# Refining a nanobody against a DEAD/DEAH box helicase

The target is a DEAD/DEAH box helicase from Pseudomonadota.

Target sequence: MIQSDSLSTWTGVDVDNLMEVQNLVEDGFDDFIKETLASWNIQYLTDIQQHAVKAGVMLGQSMIVSAPTSSGKTLVGELAALAGIRSGKQIIYLVSHKALADQKYLDFYQRFGESAKTPLATIGLSTGDREEGDVDAQFTVATYEKALGLLLAGQLRSNDAVVIADELQILREEGRGPEIETLCAVVVKSYWPQVYSYASIFVLTR

Starting nanobody, numbered sequentially along the chain: QVQLVESGGGLVQPGRSLRLSCAASGYNISGKNVAWYRQAPGKQRELVASIFPGGYPIYADSVKGRFTISRDNGKNTVYLQMNSLKPEDTAVYYCNVNSLDYWGQGTQVTVSS

Structure prediction before any mutation:
């Protein structure tokens, strides 16, 4: 397991630590990415976001991002999604609870989907008792247990995916650790070694 | 039943042009990502060009400036205009919609003297 740890003690807003998006020259941070961030009114990256870019998020490098709430972790997940969409991959965004899945679905629909200034992908929602949006969506928000069920049933149609596990620590806090272990084993087995396609795994945790 | 039918390939001399078409049926391409991939013998299938629902195109570096992806949603059809063809462009070309793991038979493009 590789862990990037670039946390800073925060005592206020330090504008000098922000990186202007237009000045980034890292591999994979092309005009498509810069124009997309501009369309989201994002002109600067925070520390954790800059570290993720330098660690290869735009190149599909799997990573664990461990950072406090409000550090900008969600944008790291969205950058991983953009890189995957650019490469023609499916996106699976995992959340701990149905209500959070609903909220993330609406947020991503506004940013990536039909309601966006520049639509990039179809957006879907899959939880334990509901399906919403495009049934064949390129970008699916799902609860962990629903996603595991779909993977075990062979119903996630992706040998070539970006998996973003948001707030994974909550599953352990709620005694759902066996689901985490099973999901990790299935994802690693399905995507790691010997298919025509590659998957990237992005864990956003505290 | 989703079907993707690629056409327009052939044998051409270097420097010439071809226009590929992909007719989709049983699936509406409107509002979805459309793309062209290619696969040369013994190689992995690779993305050649993509166009997002909002109209933004992406091209592989090896084809930028020579290839143009387009779509006609009314005809449910995807196109690839290929200019200044090189022997390195020789491959079977496949279209794709919405990044689904579904593929047609493809169309052969061969660039040779």
């Amino acid at each position: 397991m590789i862990q990037s740890d670039s946390l800073s003690t925060w005592t206020g807003v330090d504008v000098d630590n922000l990186m202007e998006v237009q000045n980034l020259v890292e591999d994979g941070f092309d005009d498509f990415i810069k124009e997309t961030l501009a369309s989201w009114n994002i002109q600067y990256l925070t520390d954790i976001q800059q570290h993720a870019v330098k660690a290869g998020v735009m190149l599909g490098q799997s990573m664990i991002v461990s950072a406090p709430t409000s550090s900008g972790k969600t944008l790291v997940g969205e950058l991983a999604a953009l890189a995957g969409i650019r490469s023609g991959k499916q996106i699976i965004y995992l959340v701990s609870h149905k209500a959070l899945a609903d909220q993330k679905y609406l947020d991503f629909y506004q940013r990536f989907g039909e309601s966006a200034k520049t639509p990039l992908a179809t957006i879907g929602l899959s939880t334990g008792d509901r399906e919403e949006g495009d049934v064949d969506a390129q970008f699916t928000v799902a609860t962990y247990e629903k996603a595991l069920g779909l993977l075990l049933a062979g119903q996630l149609r992706s040998n070539d995916a970006v998996v973003i596990a948001d707030e994974l620590q909550i599953l352990r806090e709620e005694g759902r650790g066996p689901e985490i272990e099973t999901l990790c084993a299935v994802v690693v087995k399905s995507y790691w070694p010997q298919v025509y396609s590659y998957a990237s795994i992005f864990v956003l945790t505290r | 039943q989703v079907q993707l039918v690629e056409s327009g390939g052939g044998l051409v001399q270097p420097g010439r042009s071809l226009r590929l078409s992909c007719a989709a049926s049983g699936y509406n391409i409107s509002g979805k990502n459309v793309a062209w991939y290619r696969q040369a013998p013994g190689k992995q299938r690779e993305l050649v060009a993509s166009i997002f629902p909002g109209g933004y195109p992406i091209y592989a570096d090896s084809v930028k400036g020579r290839f143009t992806i387009s779509r006609d949603n009314g005809k449910n059809t995807v196109y690839l205009q290929m200019n200044s063809l090189k022997p390195e462009d020789t491959a079977v070309y496949y279209c794709n919609v919405n990044s689904l793991d579904y593929w047609g038979q493809g169309t052969q493009v061969t660039v040779s003297s």

Every structure and binding effect described here is computed, not measured.

## 1. F52Y+Y56F

Is the starting binder, our first reference, improved by F52Y+Y56F?

Prediction: It appears not; binding worsens sharply. In the binder's CDR2 loop, Phe52 rests against target Phe32, Ile85 and Leu120, while Tyr56 lies against target Phe32 and hydrogen-bonds to Glu35. The mutant cannot be placed reliably on the target. Adding a hydroxyl at a hydrophobic patch and removing one beside a carboxylate could both be costly, but their effects are not separated here.

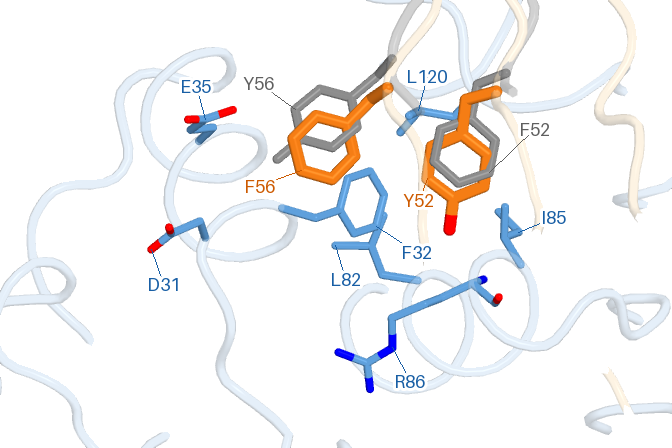
F52Y+Y56F near target Phe32, Glu35, Ile85 and Leu120, with old side chains gray, new ones orange and target residues blue. Here and below, any dashes link polar atoms that lie close in one sampled model; the description keeps to bonds found in a majority of the models.

## 2. Y56V+S99A

Does Y56V+S99A damage the interface?

Prediction: No, binding likely holds. Binder Val56 gives up the tyrosine's contacts and only grazes target Thr118. In CDR3, Ser99 hydrogen-bonds to target Gly88, Gln90 and Gln138, whereas Ala99 simply sits against Gln138. Either these hydrogen bonds contribute little, or one substitution offsets the other. With no gain, the reference stays.

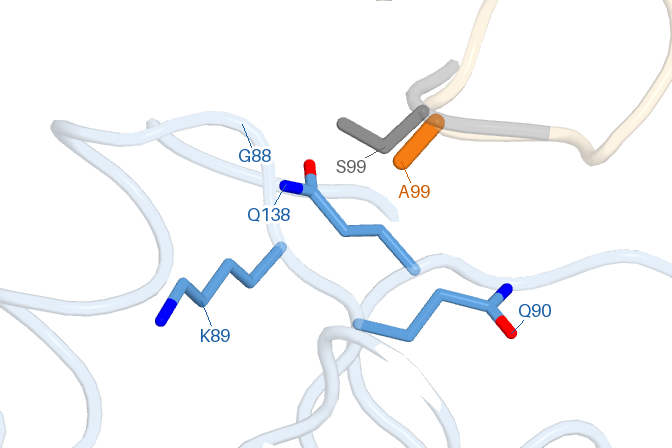
S99A beside target Gly88, Lys89, Gln90 and Gln138.

## 3. K32S

Does the K32S mutant gain or lose affinity?

Prediction: It loses much of its modelled affinity. Lys32, in the binder's CDR1, only brushes target Thr122 and Asp134, yet with serine no dependable binding mode emerges. A positive charge near Asp134 may be useful, but such faint contacts do not explain so large a loss.

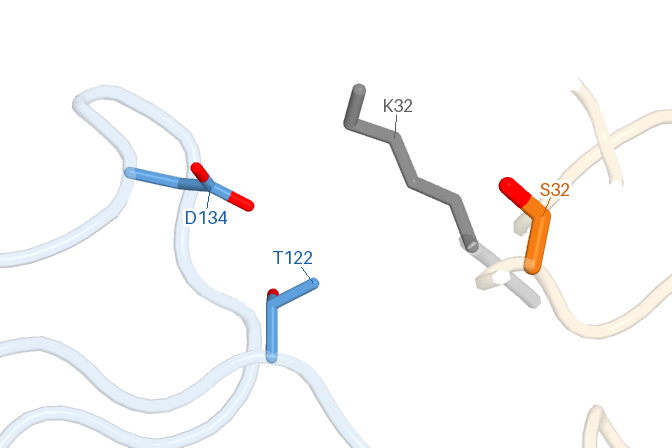
K32S near target Thr122 and Asp134.

## 4. G54L+L100T

Does G54L+L100T hold the target more firmly than the reference does?

Prediction: No, the expected hold is far weaker. Gly54 in CDR2 makes a backbone-to-backbone hydrogen bond with target Pro119. Leucine replaces it with packing against target Gly113, Glu114 and the stretch from Pro119 to Thr122. In CDR3, Leu100 leans on target Asp136, while Thr100 merely skims Asp160.

The binder also shifts. Its Asn33 picks up target Ile85 and Gly88, but its Leu47 leaves target Ser87, its Pro53 leaves target Pro119 and Leu120, and its Lys32 approaches the target's like-charged Arg157. Bulk at position 54 may displace the loop, though L100T could share the blame.

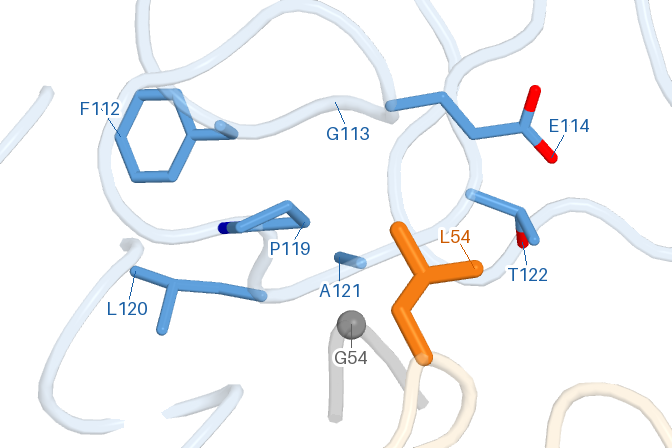
G54L near target Gly113, Glu114 and Pro119 to Thr122, with the old binder laid onto the new pose.

## 5. Y56K+D101S

True or false: Y56K+D101S makes a weaker binder?

Prediction: True, it is computed to be much weaker. Binder Tyr56 loses the ring that meets target Phe32 and Glu35, and CDR3 Asp101 loses its negative charge at the fringe of target Arg157. Lysine could in principle pair with Glu35, but the mutant yields no trustworthy complex to support that idea.

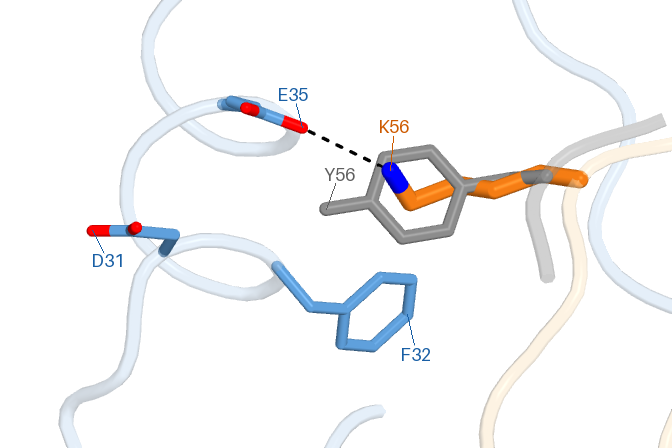
Y56K beside target Asp31, Phe32 and Glu35.

## 6. Y27D+Y56M

Is Y27D+Y56M a better, worse or equivalent binder?

Prediction: A far worse binder in the model. Tyr27 in CDR1 lightly touches target Asp136, so an aspartate there might be repelled. Methionine at binder position 56 offers neither a ring for target Phe32 nor a hydroxyl for Glu35. The mutant's placement is uncertain, and either substitution could be responsible.

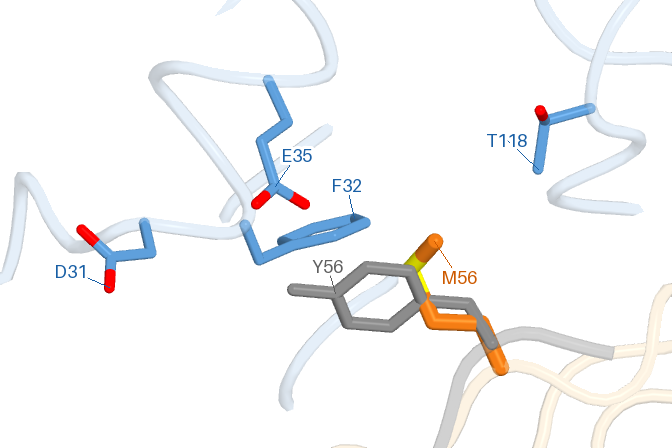
Y56M near target Asp31, Phe32, Glu35 and Thr118.

## 7. S99Y

Is the binder improved by S99Y?

Prediction: It appears not; binding worsens. Binder Tyr99 lies against target Ala137 and Gln138 but makes none of serine's hydrogen bonds. Its neighbour Asn98 loses hydrogen bonds to target Thr122 and Asp136, and binder Leu47 parts from target Ser87. Binder Lys32 gains a salt bridge with target Asp134, and Asn98 now meets target Gly88, but these do not compensate. The ring seems too large to fit without disturbing CDR3.

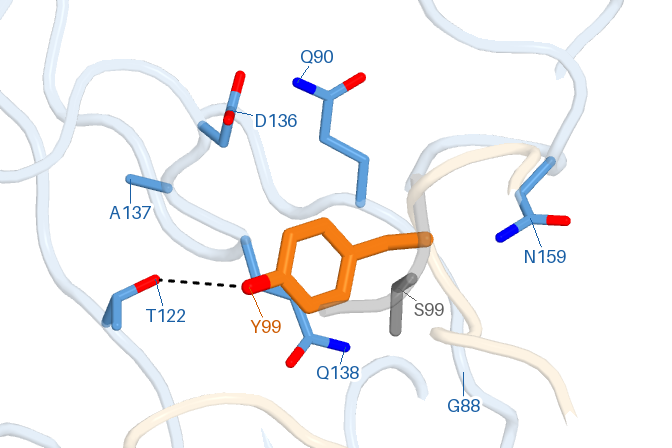
S99Y among target Gly88, Gln90, Asp136, Ala137 and Gln138.

## 8. Y27F+I58V

Would Y27F+I58V damage the interface?

Prediction: Yes, binding likely suffers badly. Both substitutions are conservative: binder Tyr27 loses a hydroxyl near target Asp136, and CDR2 Ile58, which touches target Phe32 and Arg86, loses a methyl group. Even so, no convincing complex results. Valine may be too short to maintain that packing, although the contacts hardly account for the size of the drop.

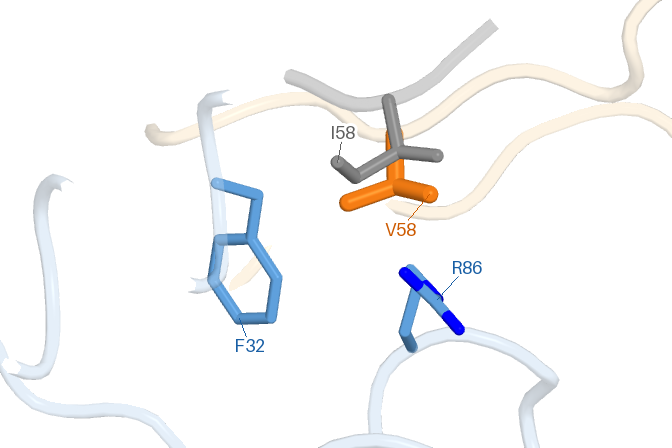
I58V beside target Phe32 and Arg86.

## 9. Y27W+S99T

Does the Y27W+S99T mutant gain or lose affinity?

Prediction: It is expected to lose a great deal, and its position on the target is unresolved. Tryptophan enlarges binder residue 27 near target Asp136. Threonine adds a branch close to the backbone where binder Ser99 fits among target Gly88, Gln90 and Gln138. Crowding there would agree with S99Y, but the tryptophan may also contribute.

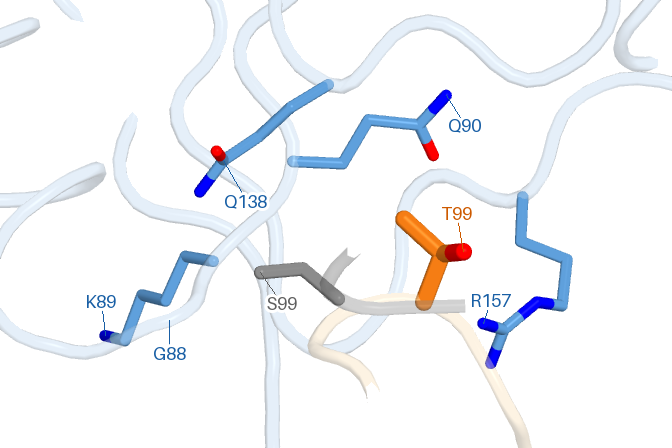
S99T near target Gly88, Gln90, Gln138 and Arg157.

## 10. F52W

Does F52W leave the target bound more firmly than the reference does?

Prediction: No, far less firmly in the model, which settles on no reliable arrangement. Tryptophan keeps binder residue 52 aromatic but makes it larger. The hydrophobic patch formed by target Phe32, Ile85 and Leu120 probably has limited room, a reading that also fits the mutant containing F52Y.

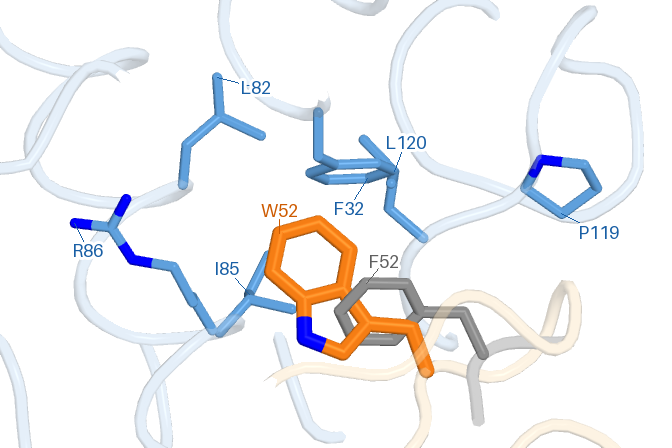
F52W among target Phe32, Leu82, Ile85 and Leu120.

## 11. N33M+I58F

True or false: N33M+I58F weakens binding?

Prediction: False, computed binding becomes stronger. In CDR1, Asn33 scarcely reaches target Gln138, whereas the longer, nonpolar Met33 settles against Gly88 and Gln138. Binder Phe58 keeps isoleucine's contact with target Arg86, though not with Phe32. Binder Ser50 gains a hydrogen bond to the target Arg86 backbone, and the binder Asn98 backbone gains one to target Arg157.

Meanwhile, binder Tyr56 lets go of target Glu35, and binder Ser99 loses its hydrogen bond to target Gln138. Better packing plausibly outweighs these losses, though neither substitution can take sole credit. Both carry forward in the new reference.

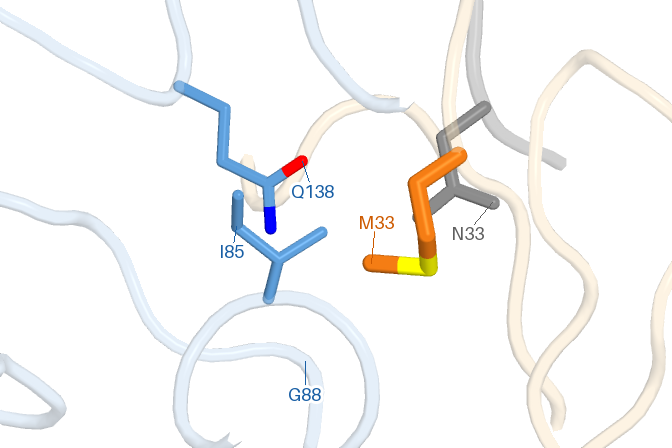
N33M beside target Ile85, Gly88 and Gln138.

## 12. D101S

Does D101S give a better, worse or equivalent binder?

Prediction: A much worse binder, as modelled, with no well-defined complex. Binder Asp101 has no steady target contact in this reference, so contacts do not explain the result. It may support the shape of CDR3. The same substitution could therefore have caused the loss in Y56K+D101S, leaving the lysine's own effect unknown.

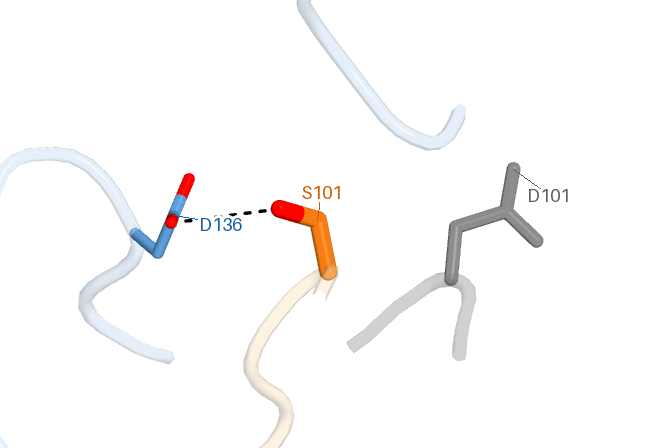
D101S near target Asp136.

## 13. S99A

Is the reference improved by S99A alone?

Prediction: It appears so. Binder Ser99 hydrogen-bonds to the backbone of target Gly88 and Gln90 and touches Gln138. Alanine gives up those bonds, nestles against Gln90 and Gln138, and makes a backbone hydrogen bond to target Arg157. A methyl group may fit this tight site without the cost of stripping water from a hydroxyl.

S99A earlier brought no gain alongside Y56V, so its partner or the background may have masked the benefit. It now joins N33M+I58F in the reference.

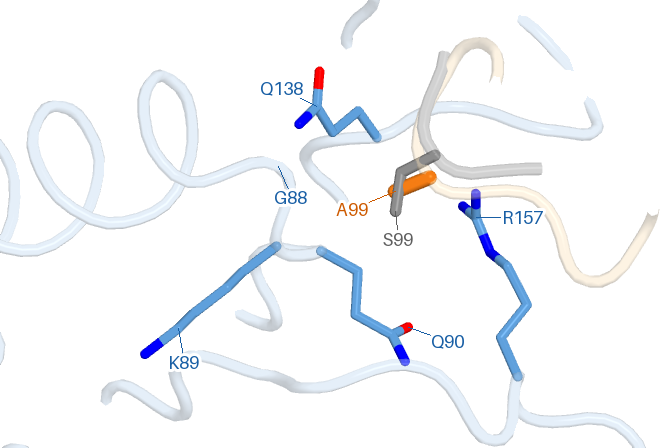
S99A among target Gly88, Gln90, Gln138 and Arg157.

## 14. G31K+F52L

Does G31K+F52L damage the interface?

Prediction: No, it likely benefits binding. In CDR1, Gly31 only grazes target Thr122, but Lys31 reaches target Glu114 and forms a salt bridge. Binder Leu52 drops phenylalanine's contact with target Arg86 while still covering Phe32, Ile85 and Leu120.

Nearby, binder Pro53 and Phe58 gain packing with target Ala121 and Phe32 respectively, and binder Gly54 gains a backbone hydrogen bond with target Pro119. Binder Ser50 loses its bond to target Arg86, and binder Ala99 parts from target Gln138 and Arg157. The charge pair, a closer fit of CDR2 around the smaller leucine, or both may explain the gain. This mutant becomes the reference.

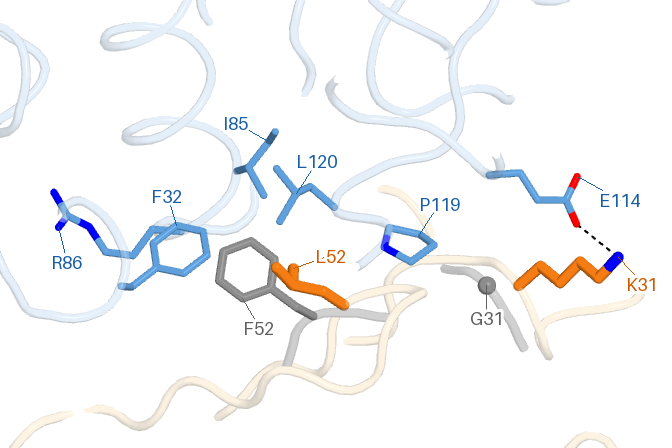
G31K+F52L with target Phe32, Ile85, Glu114 and Leu120.

## 15. S50G+A99N

Does the S50G+A99N mutant gain or lose affinity?

Prediction: Its computed affinity falls steeply, and no credible binding mode remains. Ser50 in CDR2 only brushes target Arg86, but glycine could loosen the local backbone. Binder Ala99 now sits against target Lys89 and Gln90 and shares a backbone hydrogen bond with target Asn159. Asparagine may crowd that site, in line with the other larger residues tried there, though its effect is not isolated.

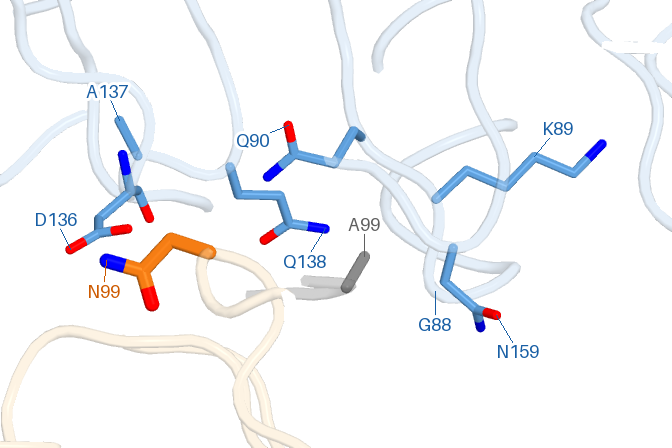
A99N near target Lys89, Gln90, Gln138 and Asn159, with the mutant laid onto the earlier design's pose.

## 16. S50D+Y56W

Does S50D+Y56W hold the target more firmly than the reference does?

Prediction: No, the modelled grip is far looser. Aspartate at binder position 50 might have paired with target Arg86, and tryptophan might have extended binder Tyr56's contact with target Phe32, but the mutant has no dependable placement. A partly buried charge or an oversized ring could be at fault. The reference stays.

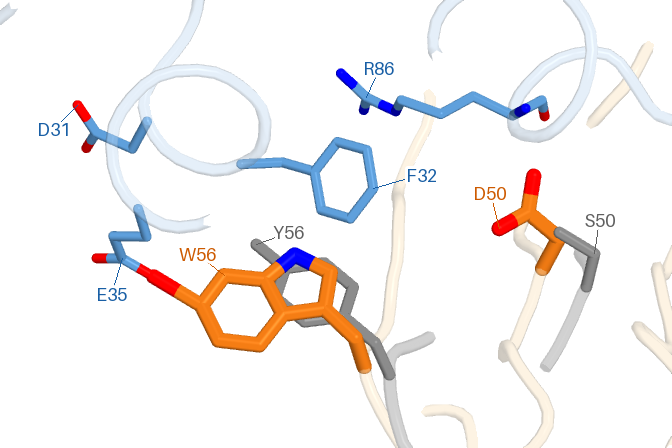
S50D+Y56W near target Asp31, Phe32, Glu35 and Arg86.

## What this target wants from a binder

The best design carries G31K+N33M+F52L+I58F+S99A. It is predicted to bind far better than the starting nanobody, with a confidently modelled interface.

Final sequence: QVQLVESGGGLVQPGRSLRLSCAASGYNISKKMVAWYRQAPGKQRELVASILPGGYPFYADSVKGRFTISRDNGKNTVYLQMNSLKPEDTAVYYCNVNALDYWGQGTQVTVSS

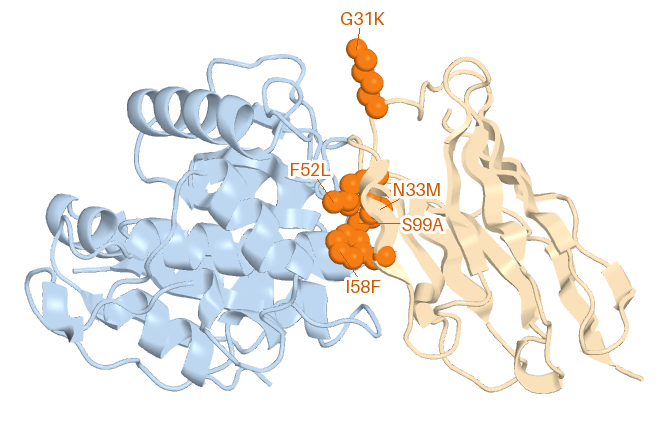
The whole final complex, with the target pale blue, the binder pale orange and the side chains that differ from the start as orange spheres.

In CDR2, the predictions favor hydrophobic packing of the appropriate size. Binder Leu52 covers target Phe32, Ile85 and Leu120, the rings of binder Tyr56 and Phe58 also meet Phe32, and Phe58 reaches target Arg86. Binder Pro53 and Gly54 lie along the target loop at Pro119, where glycine permits a backbone hydrogen bond. In CDR1, they favor a positive Lys31 facing target Glu114 and a long, nonpolar Met33 against target Gly88 and Gln138, although each was introduced with a partner substitution.

In CDR3, they favor a small alanine at position 99, against target Lys89 and Gln90. On one side, binder Asn98 hydrogen-bonds to target Gln90, Thr122 and Asp136; on the other, binder Leu100 rests on Asp136. The framework helps too, with Tyr37 and Trp103 meeting target Asn159 and Leu47 meeting target Ser87.

The predictions disfavor larger rings at binder position 52 and bulk at 99. Less certainly, since the evidence comes from paired substitutions, they disfavor enlarging Gly54 or shortening residue 58. They also favor keeping binder Lys32 and Asp101: both make little contact with the target, yet replacing either with serine sharply weakens predicted binding.